The binder covers a patch of a cupin domain-containing protein where strands and proline-bearing loops run alongside a helical stretch. It is a minibinder of 67 residues in three helices, with the third making most of the contacts. All structures and binding effects described here are computed, and none has been measured.

Target sequence: MTKENQDKTGKNSNFQPVHSTYDEGINRVKKALEQVGIELGSRILTSRDADVVKACNLLTVDQLPKGFTKWQLPFFVGGGQFFFTTAEPGASVGEHSHPNDGVRFIIGGSIFYDGIELNAGDWMFLPKEKSYSFKVGPMGAMMCYCYECCCARRDLSVSHQEVINPEYVRVRKSL

Starting binder: MKVTPRNRRHAREAGIDPRDYQRAYLKLHRALRRARGVPIARQYAYARFYRELRRLRAKEARRRARR

Predicted complex (target, then binder):
């Protein structure tokens, strides 16, 4: 048995995944596109394009649960950011939450959420701050995680303002 | 070929013959090693793995149906 549940002591009670700030995610994509010479919006991109492949290679994500590999896709849609994940059979993600709404699409294989199997074609909507966990099925999993750009509002609390980059709003104006 | 306890369990859960599952799993990991972390290569390795596992599940279902 693993030590995932020792978090009750308070010292390790916070599984706090290292979240890229929105701005960090934007800057990573811009740098990757610049490095491979892609002007976003100038042409239709596919996962089969050689320069897109190179961009994705620059966009791998570190600090993942065991058995997971993840990378960011080199584009934005309405400020939204997209990530592709592959996962080993039997891998799992402990209880955690995200500061923004998101959706997880199952592309291949399956995961089990709350005892329910989600297969290719299934999805789950993950409201901000809603905690969840899941286990990858015996066939492994490929997933796409997409999350909504959290727009800054003038009446947001200061503590949450530090997580939400003010430029979220300005990205929608094609900076 | 030797089937690890972990993969025997996964094979049973997937409805696949344990030796077939083990072989497919080894193919996946050889492909992942060749991919050396390159995202699209890993994606293709898993896509091939899922296709093979679906075929193997159907094969096992047919074998059991002959009883």
């Amino acid at each position: 048995m693993t030590k995932e549940n020792q978090d009750k002591t308070g010292k390790n009670s916070n599984f706090q995944p290292v979240h890229s700030t929105y701005d960090e995610g934007i800057n990573r994509v811009k740098k990757a596109l610049e490095q491979v010479g892609i002007e976003l919006g100038s042409r239709i991109l596919t996962s089969r394009d050689a320069d897109v492949v190179k961009a994705c290679n620059l966009l791998t994500v570190d600090q993942l649960p065991k058995g997971f590999t993840k990378w960011q896709l080199p584009f934005f849609v309405g400020g939204g950011q997209f990530f592709f994940t592959t996962a080993e059979p039997g891998a799992s993600v402990g209880e955690h939450s995200h500061p923004n709404d998101g959706v997880r699409f199952i592309i291949g294989g399956s995961i089990f959420y709350d005892g329910i199997e989600l297969n290719a074609g299934d999805w789950m909507f993950l409201p901000k701050e809603k905690s969840y966990s899941f286990k990858v099925g015996p066939m492994g999993a490929m997933m796409c995680y997409c999350y909504e750009c959290c727009c800054a509002r003038r009446d947001l609390s200061v503590s949450h303002q530090e997580v939400i980059n003010p430029e979220y709003v300005r990205v929608r104006k094609s900076l | 070929m030797k089937v690890t306890p972990r993969n025997r369990r996964h094979a049973r859960e997937a409805g696949i013959d344990p030796r077939d599952y083990q072989r497919a799993y080894l193919k996946l990991h050889r492909a992942l090693r060749r991919a050396r972390g390159v995202p699209i290569a890993r994606q293709y390795a898993y896509a091939r793995f899922y296709r093979e596992l679906r075929r193997l599940r159907a094969k096992e279902a047919r074998r059991r149906a002959r009883r």

Each round tests a binder mutation against the parent sequence, meaning the best design up to that point.

Round 1 is Arg57Pro, in helix 3, where the arginine only grazes the target's Met139. The variant is predicted to bind far worse and is dropped. No reliable bound arrangement emerges. Since the arginine makes so little contact, the likely problem is proline itself, which lacks the backbone NH needed to continue a helix.

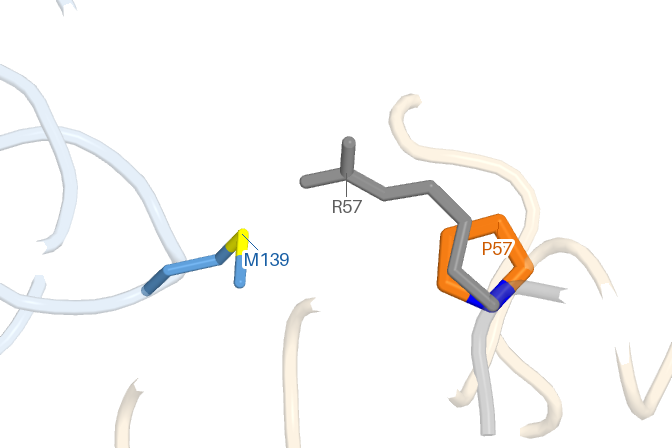
Arg57Pro laid onto the parent's pose near target Met139, with the old side chain gray, the new one orange and target residues blue. In every panel, a dashed line is a polar contact in that particular model; the discussion ignores those that don't recur across predictions.

Round 2 tries His10Ile in helix 1, replacing a histidine that rests against target Pro89 and Pro138. Predicted binding is reduced, so histidine stays. The variant's placement is uncertain, but a flat ring plausibly fits these prolines better than a branched aliphatic group does.

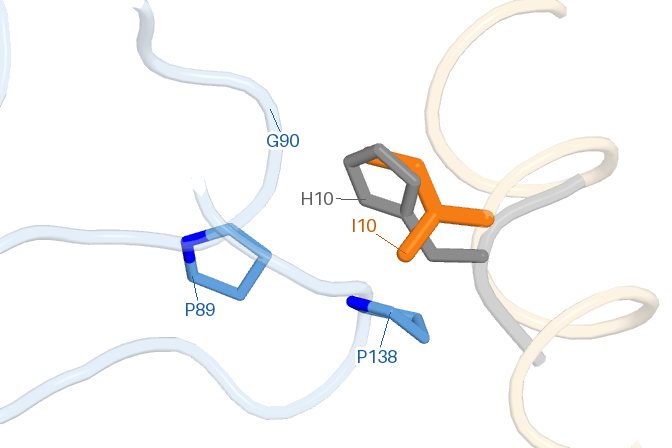
His10Ile with target Pro89, Gly90 and Pro138.

In round 3, Ala14Met lengthens a helix 1 side chain that also sits against target Pro138. This is expected to hurt, and alanine is retained. With no dependable model of the complex, one can only infer that the space is too tight for methionine.

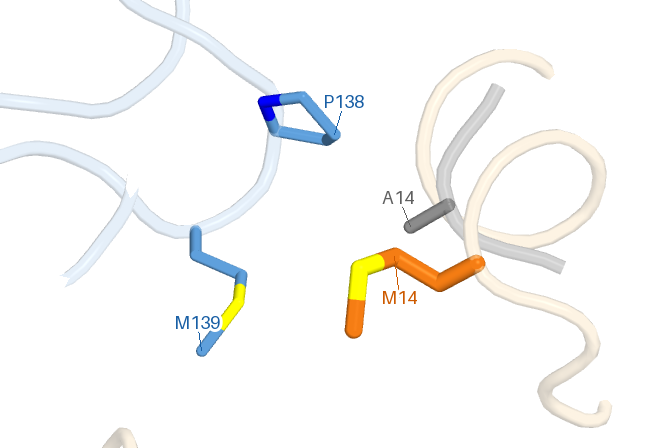
Ala14Met beside target Pro138 and Met139.

Round 4, Arg6Met, replaces the helix 1 arginine that hydrogen-bonds to the backbone of target Pro89. The mutation is computed to be unfavorable and is discarded. Its contacts cannot be assigned with confidence, though methionine's inability to donate that hydrogen bond is a reasonable explanation.

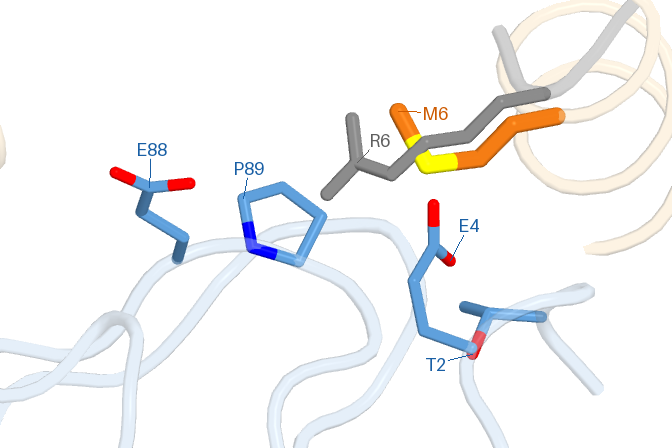
Arg6Met with target Thr2, Glu4, Glu88 and Pro89.

Round 5 makes Arg54Leu in helix 3, where the arginine has only glancing contact with target Met139. Predicted binding is greatly improved, and this becomes the parent sequence. Leucine settles against Met139. A compact, helix-friendly hydrocarbon probably suits that nonpolar side chain better than a charged group that is costly to remove from water.

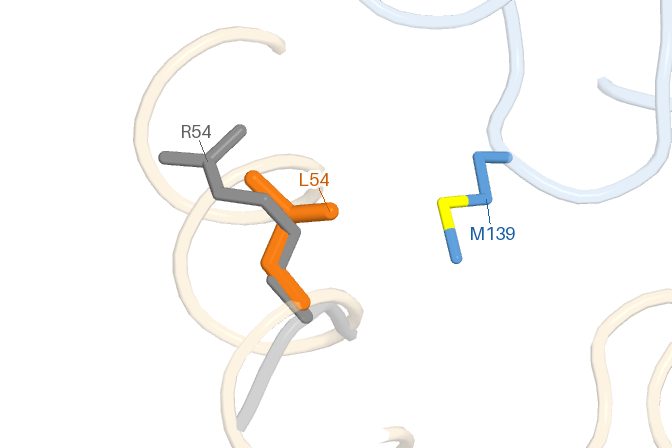
Arg54Leu next to target Met139.

Round 6 tests Glu13Tyr, at a helix 1 position lying against target Pro138. Predicted binding is essentially unchanged, so glutamate remains. Tyrosine keeps the proline contact, reaches target Phe112 and hydrogen-bonds to target Glu117. Those additions may only just repay the cost of accommodating the ring.

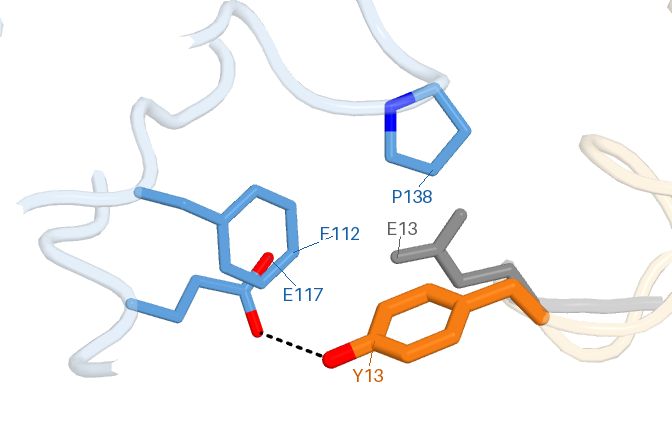
Glu13Tyr with target Phe112, Glu117 and Pro138, the old binder laid onto the new pose.

In round 7, Val38Arg changes a loop residue that brushes target Asn57. It is predicted to bind about as well as the parent and is not kept. Arginine likewise hardly reaches Asn57. Nearby, binder Ile40 gains contact with target Cys56 and Trp71, and binder Tyr44 hydrogen-bonds to the backbone of target Ser47, while binder Arg42 loses its packing against target Thr69. Position 38 seems peripheral enough to take either residue.

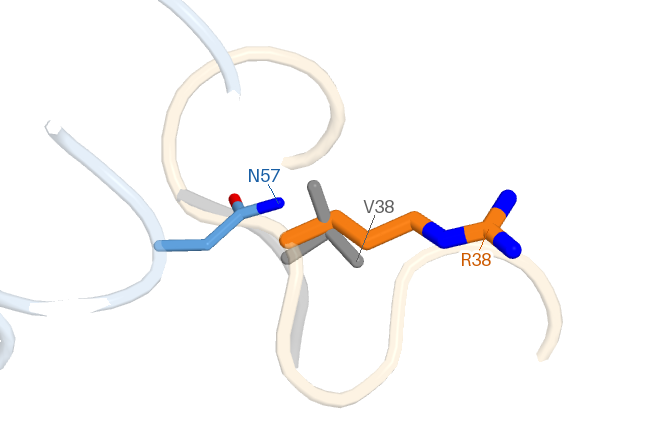
Val38Arg near target Asn57.

Round 8 is Tyr21Met in helix 2, where tyrosine hydrogen-bonds to the backbone of target Pro138. The change is expected to hurt badly and is rejected. The variant has no trustworthy docked position. Presumably the rigid ring holds its hydroxyl just where the target backbone can accept a bond, a job methionine cannot do.

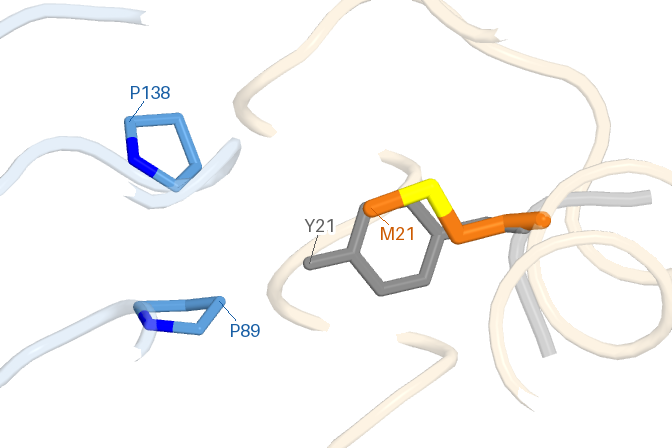
Tyr21Met with target Pro89 and Pro138.

Round 9 introduces His29Lys, replacing a helix 2 histidine hydrogen-bonded to target Glu88. The computed effect is neutral, and the parent stands. Lysine forms a salt bridge with Glu88, but binder Tyr25 loses its hydrogen bond to the same residue. One polar arrangement appears to substitute for another.

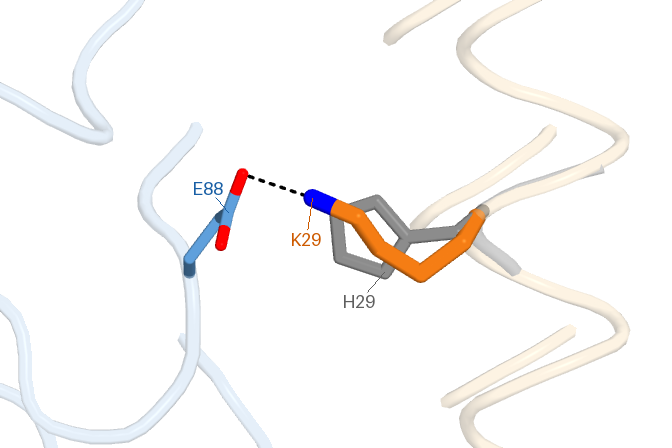
His29Lys and target Glu88, with the old binder laid onto the new pose.

Round 10, Glu13Phe, returns to the binder glutamate lying against target Pro138. This variant is predicted to bind worse and is set aside. Like tyrosine, phenylalanine contacts target Phe112 and Pro138, and binder Tyr21 now also leans on that proline. It has no hydroxyl for target Glu117, however, which suggests that a ring here breaks even only when it also offers a polar partner.

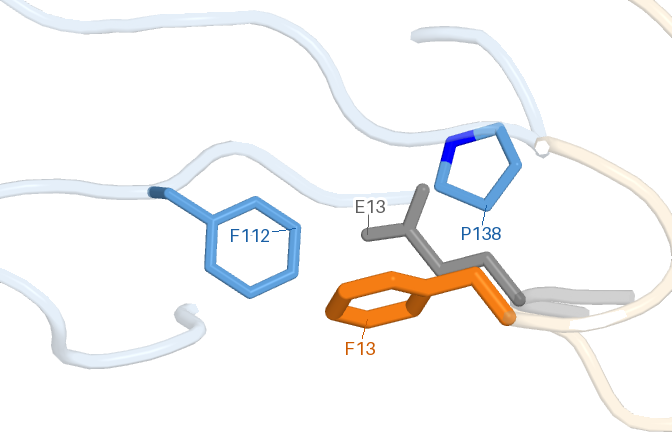
Glu13Phe with target Phe112 and Pro138.

In round 11, Ile40Glu puts a charge early in helix 3, where isoleucine touches target Val53. Predicted binding hardly moves, and isoleucine stays. Glutamate touches Val53 too, perhaps using its methylene groups while the carboxylate remains in water.

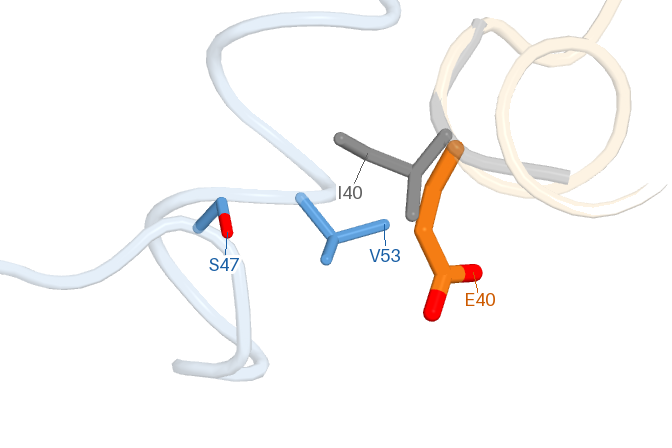
Ile40Glu near target Ser47 and Val53.

Round 12 tries Arg42Ser, shortening a helix 3 residue that lies against target Thr69 and hydrogen-bonds to it. This is expected neither to help nor to hurt, and is not carried forward. Serine makes the same kinds of contact with target Thr86 instead. Binder Ile40 gains target Cys56 and Trp71 as neighbors, while binder Pro39 loses Trp71 and binder Tyr44 loses its hydrogen bond to target Arg48. The gains and losses plausibly cancel.

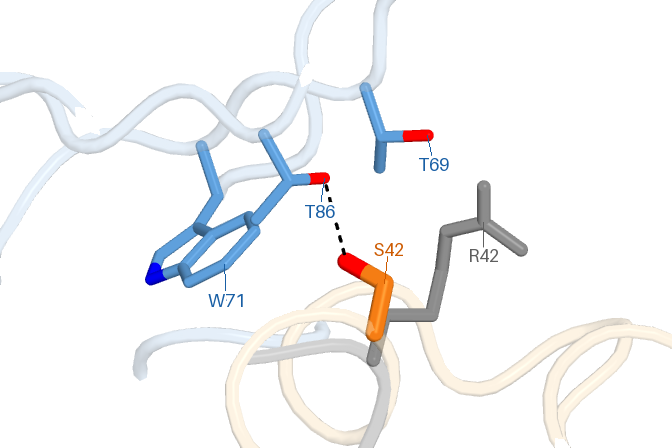
Arg42Ser with target Thr69, Trp71 and Thr86.

Round 13 makes Leu28Tyr in helix 2, where leucine has no consistent contact with the target. The variant is predicted to bind better and becomes the parent sequence. Tyrosine itself only skims target Glu88, but binder Tyr46 now hydrogen-bonds to the backbone of target Met139 and Gly140 and rests against that glycine. Some packing is lost: binder Tyr46 with target Ala87, binder Ala47 with target Met142, and binder Phe49 with target Met139. The benefit may therefore be indirect, arising from how helix 3 seats on this loop.

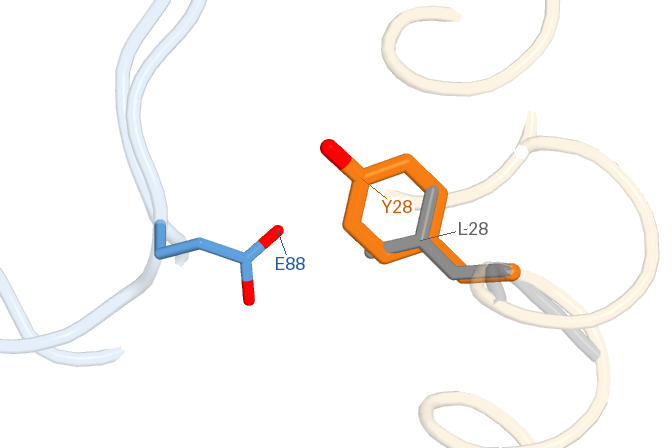
Leu28Tyr near target Glu88, with the old binder laid onto the new pose.

Round 14 tests Pro39Val at the start of helix 3, where proline nestles among target Cys56, Asn57, Thr60 and Trp71. Predicted binding is about the same, so proline is retained. Valine keeps Cys56 and Trp71, gives up Thr60 and hydrogen-bonds to Asn57 through its backbone. Binder Ile40, Arg42 and Tyr44 change contacts as in round 7. The new bonding may offset the loss of proline's fit.

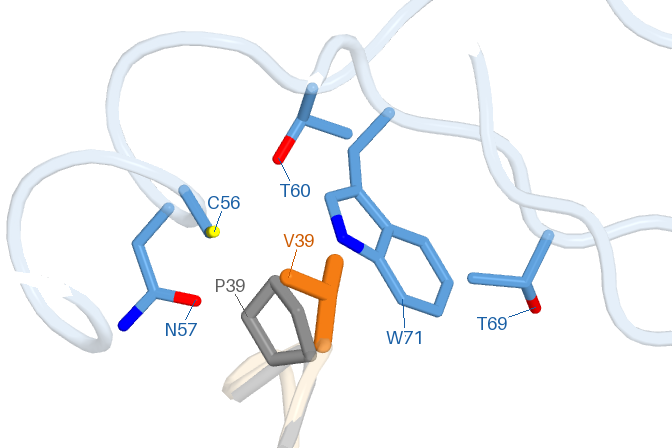
Pro39Val with target Cys56, Asn57, Thr60, Thr69 and Trp71.

Round 15 repeats His29Lys, now beside binder Tyr28, again replacing a histidine hydrogen-bonded to target Glu88. Predicted binding is effectively unchanged, and histidine stays. Lysine lies against Glu88 and forms a salt bridge with it. Charge pairing seems to offer no advantage here, possibly because water competes for both partners.

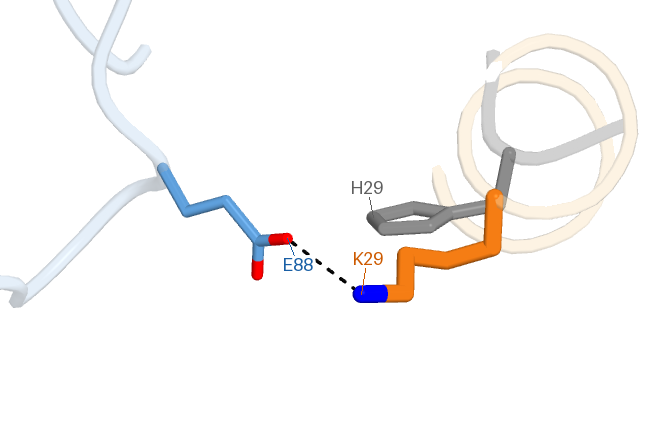
His29Lys beside target Glu88.

The best design in the series carries Arg54Leu and Leu28Tyr. It has a confidently modelled interface and is predicted to bind far better than the start.

Its sequence: MKVTPRNRRHAREAGIDPRDYQRAYLKYHRALRRARGVPIARQYAYARFYRELLRLRAKEARRRARR

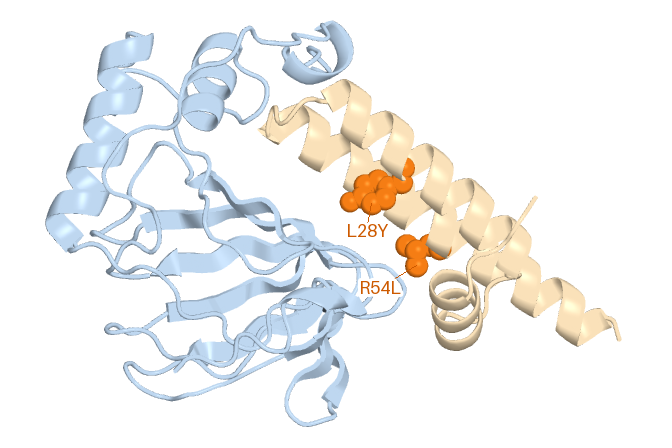
The whole final complex, with the target pale blue, the binder pale orange and the Leu28Tyr and Arg54Leu side chains as orange spheres.

For this target, the predictions favor nonpolar cover for its Met139, particularly leucine at binder position 54 alongside Leu53. Around the target's Pro89 and Pro138, they favor hydrogen-bond donors that reach the backbone (binder Arg6 and Tyr21), histidine at position 10 and a small residue at 14. Tyrosine is preferred to leucine at 28, perhaps because it helps binder Tyr46 engage the target backbone. Binder Gln43, Tyr44, Tyr46, Phe49 and Tyr50 supply much of the remaining modelled interface, though no round tests them.

The binder's positions 29, 38, 39, 40 and 42 tolerate the alternatives tried, with no predicted gain even when new contacts appear. The predictions argue against proline at 57 within helix 3, bulk at 14, isoleucine at 10, a ring without a hydroxyl at 13, and removing the donors at 6 and especially 21.